Designing a minibinder against a Cryomorphaceae exonuclease

The target is an exonuclease from unclassified Cryomorphaceae, possibly a single domain of the full protein.

Target sequence: MRHFAVDVETANNRRSSICQIGLVEVLDDRVVPVYSSLVRPPGNAYNYHNIRVHGIQPEDTRNSPTFEDVWPDIAAYFAHTVWAHNAPFDFGCLTATLEYYFLPVPTWKKGCTYRETRMGLKKACEHYGIFLLNHHDALADATACGEVLRRVRLERTPDGLRG

Starting binder sequence: MQVHEIRFEHDGHEIVVIIWVSARGRVSVRFLSVRIAIYVNPERRRRDGRDYVVVSFYHDIREIKSVELELR

Structure prediction before any mutation:
């Protein structure tokens, strides 16, 4: 069974405002990258608070693909189980963004590493000794989420014969 | 938007990625055939009045590839 981890960054308070997506595959012994893209959100509109969190500005995404352009490259991965650190947020954003573009919303097979750890991503990484250099970059955060998942599974299963 | 295909080798395996960059040097990457953990770090540089981004690829904190891409 294949597992992936996703992270999105948003440009403003609308859940449809994805401005970056990162996607990784989570293997038993490692996390491998799959995709990272800046995304031009609707209207290329940003709140100051969001910019301060992730550093992405309108100038970064002015010529980026929209989520409608990105989705065909990644949709097939969502036929598998996809994890996020605070999955209600990330999958809420994915759903709202697909709806904004009148795209079909899959039935999500999702997991939540926040639910499994009860820690924010940075604290979970500190707890597990996971190196997190560029927090709030979507690929970096998706990678960290995948590594957290690997650690949680190792703690709960003493051998590699799961899944 | 400029799109670049980068090919390199690590531990006998060919790695193929597609990179595109924003005007401010932030990167997007599609990994076409990657079987190892990779961290991607862009760093903006200025030289001869032109802006560049140096995109570094790391495995286990070791740089395994670096490319320089002109912005614009």
């Amino acid at each position: 069974m294949r597992h992936f981890a996703v992270d999105v960054e948003t440009a403003n308070n609308r859940r449809s405002s994805i401005c970056q997506i990162g996607l990784v595959e989570v293997l038993d012994d490692r996390v491998v990258p799959v995709y990272s893209s800046l995304v031009r959100p609707p209207g290329n509109a940003y709140n100051y608070h969001n910019i301060r969190v992730h550093g992405i500005q309108p100038e970064d995404t002015r010529n980026s693909p929209t989520f409608e352009d990105v989705w065909p490259d990644i949709a097939a991965y969502f036929a598998h189980t996809v994890w996020a650190h605070n999955a209600p947020f990330d999958f809420g954003c994915l759903t709202a963004t697909l709806e904004y573009y009148f795209l079909p919303v899959p039935t999500w097979k999702k997991g939540c590493t926040y639910r499994e750890t009860r820690m924010g991503l940075k604290k979970a990484c500190e707890h597990y000794g996971i190196f997190l250099l560029n927090h709030h970059d979507a690929l970096a955060d998706a990678t960290a989420c995948g590594e957290v998942l690997r650690r949680v599974r190792l703690e709960r299963t003493p051998d590699g014969l799961r899944g | 938007m400029q799109v670049h295909e980068i090919r390199f080798e690590h531990d006998g395996h060919e790695i193929v990625v597609i990179i595109w960059v924003s005007a401010r040097g932030r990167v997007s990457v599609r990994f076409l055939s990657v079987r190892i953990a990779i961290y991607v770090n862009p760093e903006r540089r200025r030289r001869d009045g032109r802006d560049y981004v140096v995109v570094s690829f790391y495995h286990d904190i070791r740089e395994i590839k670096s490319v320089e891409l002109e912005l614009r």

Every structure and effect described here comes from computational prediction, and none has been measured.

The first candidate changes the binder's Ser22 to Tyr, Arg35 to Asp and Tyr39 to Leu. It scores above the starting design and becomes the current lead. On the binder's second strand, Tyr22 gives up serine's hydrogen bond to target Asp60 and lies against target Leu38 and Ser64. In a loop, Asp35 keeps a backbone hydrogen bond to target Arg30 while removing a positive charge that sat close to it. On the fourth strand, Leu39 still touches target Leu133 and adds Thr143. Better packing and less repulsion are both plausible, but the three changes share the credit.

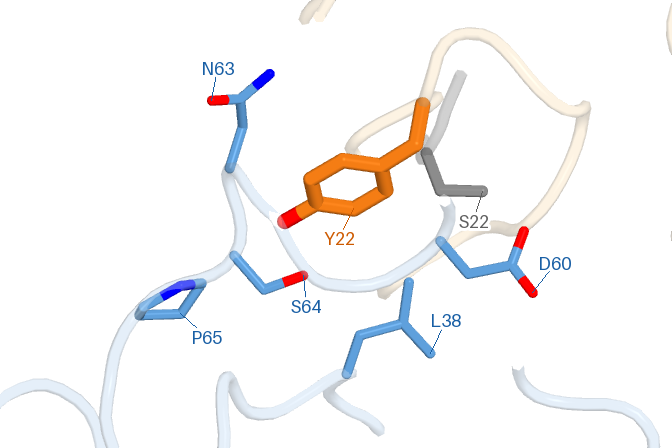
Ser22 to Tyr near target Leu38, Asp60 and Ser64, with the old side chain in gray, the new one in orange and target residues in blue. These views use one predicted model apiece and draw its polar contacts as dashes; a bond that most other predictions lack is treated as absent in the text.

Next, Val29 changes to Ile on the binder's third strand. This is predicted to be beneficial and is carried forward. Both residues make the same backbone hydrogen bond with target Ser36, pairing a binder strand with a target strand, so the contacts do not explain the gain.

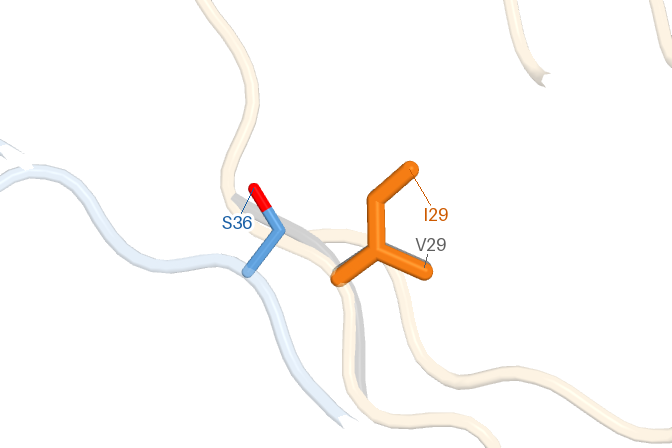
Val29 to Ile beside target Ser36.

A candidate with Ala23 to Arg, Asp35 to Arg and Ala37 to Leu ranks far lower than the current lead. All three sit in binder loops. Position 23, previously without a steady contact, now brings a positive charge near target Arg62, and Arg35 restores one at the position bonded to target Arg30. Leu37 only grazes the target, as alanine did. Repulsion is a reasonable suspect, though no change is tested alone.

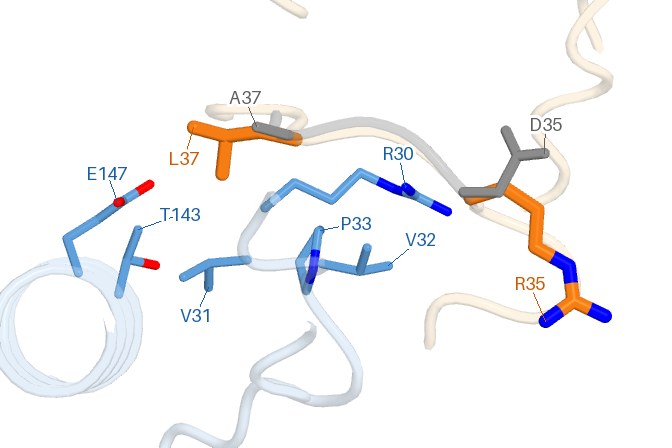
Asp35 to Arg and Ala37 to Leu near target Arg30, Val31, Pro33 and Glu147.

Changing the binder's Ile61 to Arg is predicted to be neutral, and Ile stays. Either loop residue rests on target Phe131, perhaps because the carbon stretch of arginine can stand in for a hydrophobic side chain.

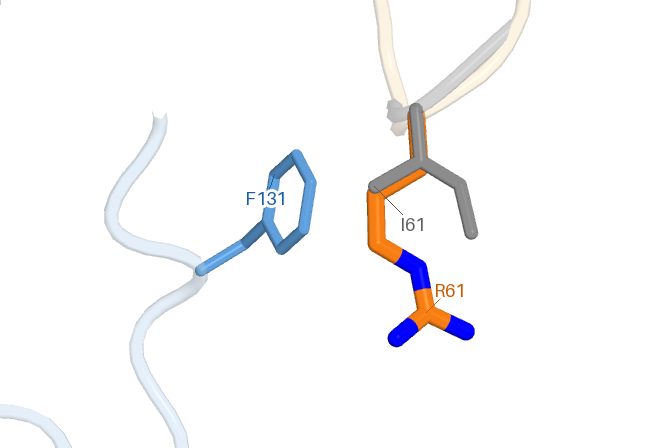
Ile61 to Arg beside target Phe131.

Val27 to Phe, on the binder's third strand, is expected to hurt badly. Both side chains merely brush target Leu38, and new contacts elsewhere, including a hydrogen bond from binder Ser28 to target Ser37, do not account for the drop. The ring may fit poorly within the binder itself.

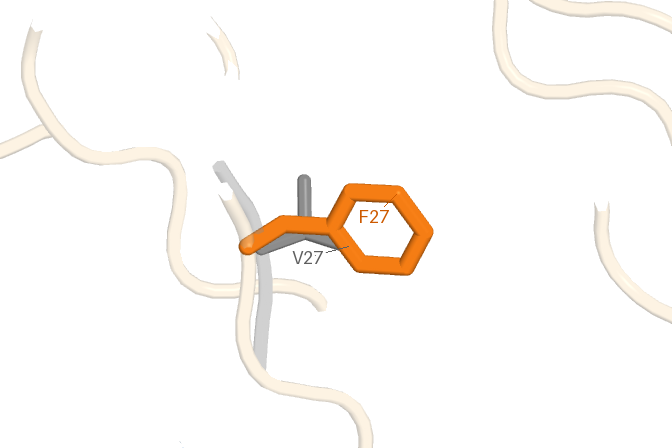
Val27 to Phe, with no target residue near enough to be drawn.

With Tyr22 to Phe and Leu39 to Ile, predicted binding is much weaker. Lacking the hydroxyl, the binder's ring at 22 leaves target Leu38 and lies along Asn63, Ser64 and Pro65. Ile39 keeps target Leu133 but loses Thr143, and binder Asn41 loses its hydrogen bond to target Asn134. Two conservative changes thus disturb separate patches, and either could be responsible.

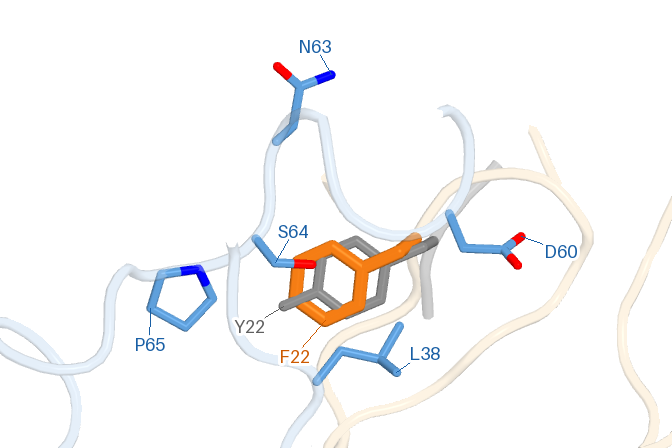
Tyr22 to Phe among target Leu38, Asn63, Ser64 and Pro65.

Another candidate combines Tyr22 to Ser, Val34 to Ala and Ile36 to Pro. It scores far below the current lead, and the binder can no longer be placed reliably on the target. The changes remove the ring that covered target Leu38 and Ser64 and shorten the loop side chain resting on target Pro33. Position 36 had little contact, but proline could reshape that loop.

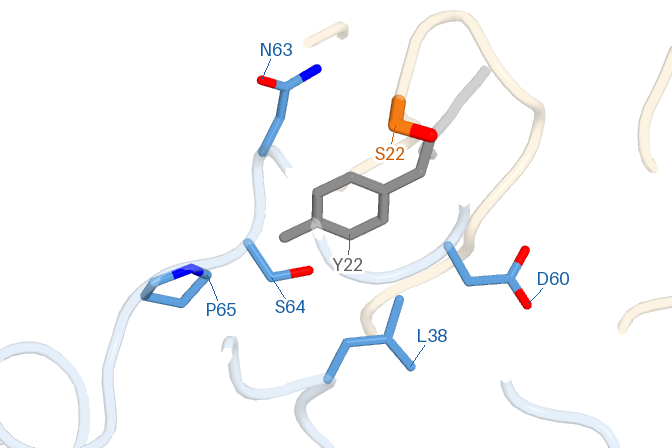
Tyr22 to Ser, laid onto the earlier design's pose, near target Leu38, Asp60 and Ser64.

Ile38 to Tyr, on the binder's fourth strand, is predicted to be strongly deleterious and leaves the binding arrangement uncertain. Isoleucine sat against target Pro33. As this is the only change, it suggests that the spot suits a compact aliphatic side chain better than a long ring with a polar tip.

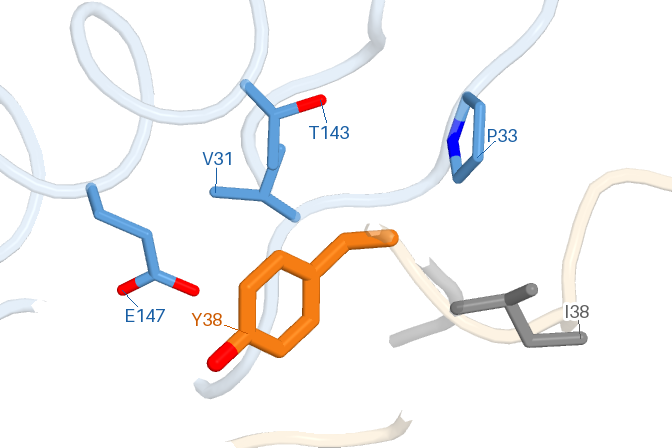
Ile38 to Tyr near target Val31, Pro33, Thr143 and Glu147.

Together, Tyr22 to Phe, Phe31 to Met and Ile36 to Val rank much lower, again without a dependable pose. The binder's Phe31, on the third strand, had covered target Pro33 and Val34 and shared a backbone hydrogen bond with the latter. Flexible methionine may replace that flat ring poorly, but Phe22 also appeared in an earlier large drop, so the cause is unresolved.

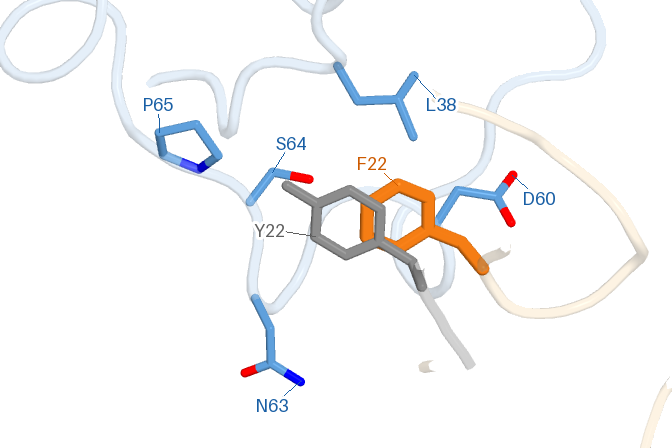
Tyr22 to Phe near target Leu38, Ser64 and Pro65.

Tyr22 to Leu with Ile29 to Val scores well below the current lead, by a large margin. Leu22 still touches target Leu38 and Ser64, and Val29 keeps the backbone bond to target Ser36. Binder Ser28, however, trades its hydrogen bond to the backbone of target Leu38 for bonds to Ser36 and Ser37. Returning to valine undoes an earlier gain, and losing the ring may add to the cost.

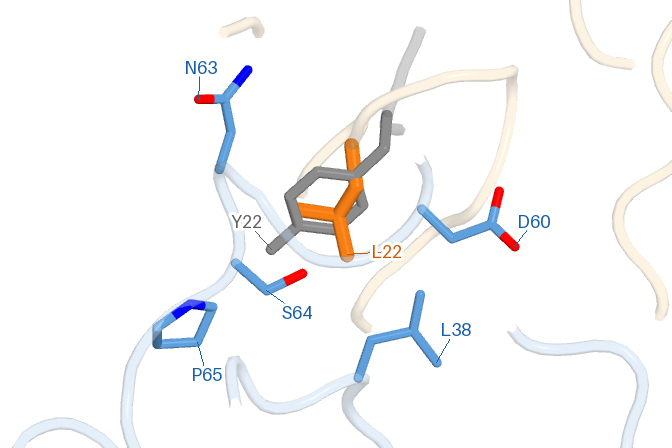
Tyr22 to Leu near target Leu38 and Ser64.

The next candidate changes Ile29 to Tyr and Arg30 to Lys, neighbors on the binder's third strand. Predicted binding is stronger, and this becomes the current lead. Tyr29 preserves the backbone bond to target Ser36 and reaches target Leu139, which binder Phe31 stops touching. Lys30 settles against target Tyr35, where the previous lead's arginine only skimmed Val34, Tyr35 and Asp73. Either change could supply the gain through a closer fit.

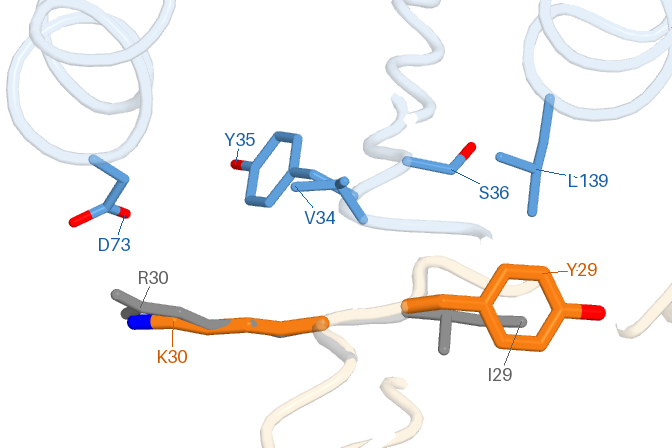
Ile29 to Tyr and Arg30 to Lys near target Tyr35, Ser36, Asp73 and Leu139.

Changing Tyr22 to Trp and Arg26 to Leu is expected to hurt substantially. Trp22 spreads over target Leu38, Asn63, Ser64 and Pro65. On the binder's third strand, Leu26 keeps arginine's packing against target Leu38, Ile56 and Asp60, but cannot form its salt bridge to Asp60 or its hydrogen bond to the Gly55 backbone. Those polar losses are a likely cost, although the bulkier ring may also be at fault.

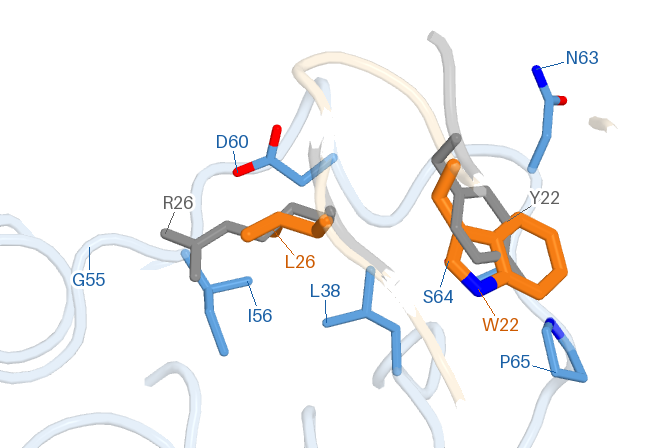
Arg26 to Leu and Tyr22 to Trp near target Leu38, Gly55, Asp60 and Ser64.

Tyr29 to Met with Ile61 to Arg ranks about level with the current lead, which stays in place. Met29 keeps the backbone bond to target Ser36 but loses Leu139, while Arg61 again rests on target Phe131. The Leu139 contact therefore looks dispensable.

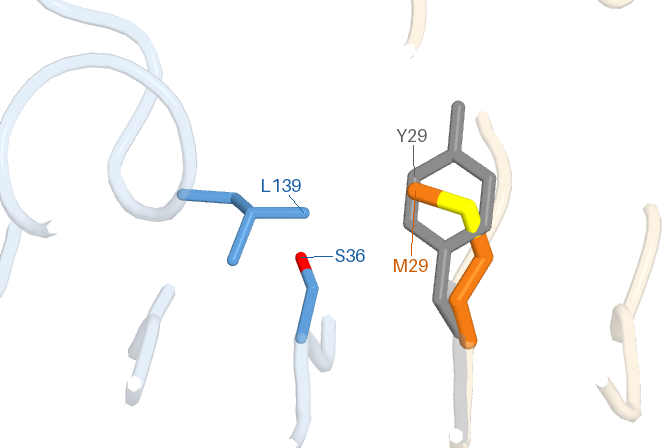
Tyr29 to Met near target Ser36 and Leu139.

For Ala37 to Gly with Leu39 to Tyr, predicted binding is far weaker and no convincing pose emerges. The binder's Ala37 hardly touched the target, but glycine could loosen its loop. Tyr39 brings the starting design's ring back to where leucine sat against target Thr143, and may suit that spot less well. The two effects cannot be separated.

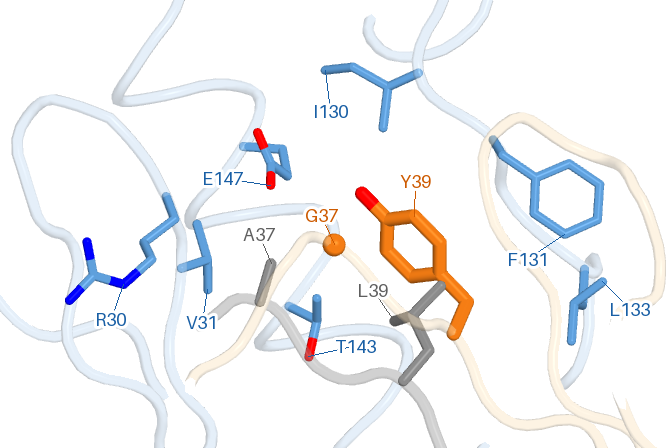
Leu39 to Tyr and Ala37 to Gly near target Val31, Phe131, Leu133 and Thr143.

Tyr29 to Phe is predicted to be neutral and is not kept. The binder's Phe29 holds the backbone bond to target Ser36 and leans on that residue instead of Leu139. Neither the hydroxyl nor the reach to Leu139 appears necessary.

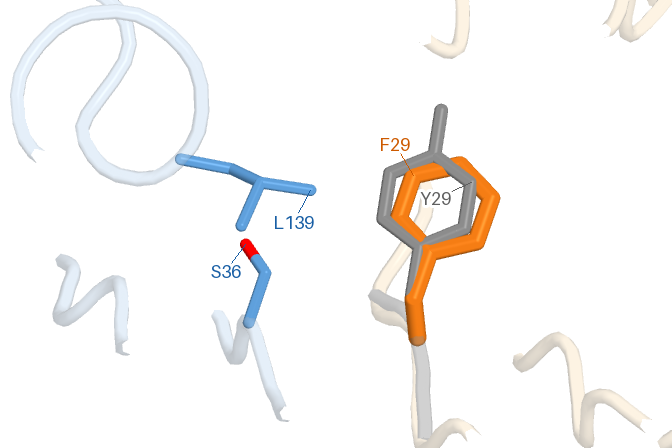
Tyr29 to Phe near target Ser36 and Leu139.

A candidate carrying Lys30 to Leu and Leu39 to Ala scores far below the current lead. Leu30 still lies against target Tyr35 but has no charge, while Ala39 loses target Thr143 and makes no steady contact. The shortened side chain is the more visible loss, though the lysine's charge could matter too.

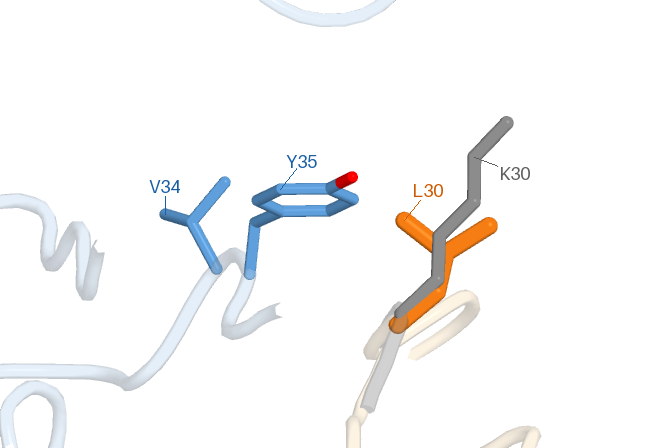
Lys30 to Leu beside target Val34 and Tyr35.

Tyr22 to Lys, Arg26 to Asn and Val40 to Met are together predicted to be highly deleterious, with the binder's placement left in doubt. Lysine removes the ring from target Leu38 and Ser64, and short, neutral asparagine cannot reproduce the salt bridge to target Asp60. On the binder's fourth strand, Val40 had only glancing contact with the target. Disruption of the patch around Asp60 is a plausible cause.

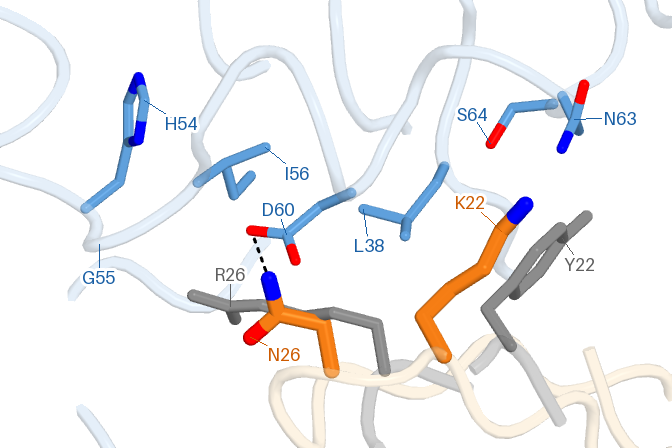
Arg26 to Asn and Tyr22 to Lys near target Leu38, Gly55, Asp60 and Ser64.

Asn41 to His with Ile61 to Arg scores about the same as the current lead, so neither is adopted. On the binder's fourth strand, histidine reproduces asparagine's contact with target Leu133 and its hydrogen bond to Asn134, as a similarly polar side chain might. Arg61 keeps its place on target Phe131.

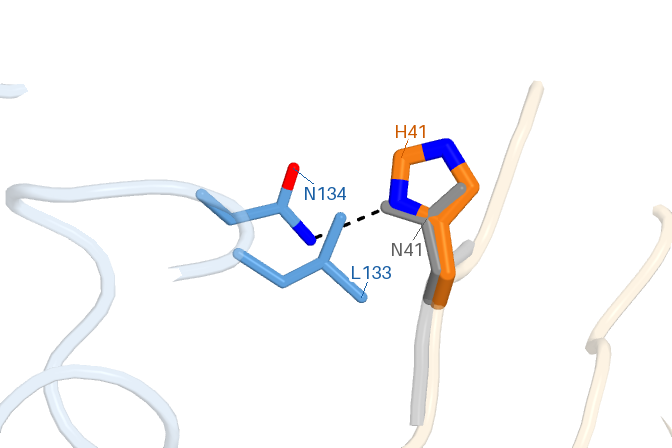
Asn41 to His beside target Leu133 and Asn134.

The best design overall is the lead that introduced Tyr29 and Lys30. It differs from the start by Ser22 to Tyr, Val29 to Tyr, Arg30 to Lys, Arg35 to Asp and Tyr39 to Leu. It ranks far higher than the starting design, and its interface is predicted with confidence.

Final binder sequence: MQVHEIRFEHDGHEIVVIIWVYARGRVSYKFLSVDIAILVNPERRRRDGRDYVVVSFYHDIREIKSVELELR

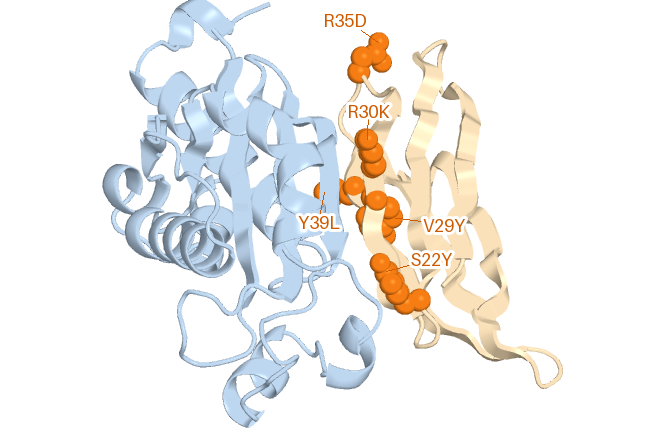
The final complex, with the target in pale blue, the binder in pale orange and side chains that differ from the start as orange spheres.

The predictions favor a binder whose third strand pairs with target Val34 and Ser36 through the backbones of positions 31 and 29. Tyr, Phe and Met serve about equally at 29, alongside Lys30 against target Tyr35. At one end, the favored design sets Tyr22 on target Leu38 and Ser64, with Arg24 and Arg26 forming salt bridges to target Asp60. Every replacement of Tyr22 or Arg26 ranks far lower, though always in company with other changes.

At the other end, the predictions favor hydrophobic cover for target Pro33 from the binder's Phe31, Val34 and Ile38, with Leu39 against target Thr143 and Asp35 by target Arg30. Binder position 41 accepts Asn or His for the hydrogen bond to target Asn134, and position 61 accepts Ile or Arg against target Phe131. The clearest things to avoid are Phe at binder position 27 and Tyr at 38, each very costly alone. Combined changes also argue, less firmly, against replacing Leu39 or adding positive charge near target Arg30 and Arg62.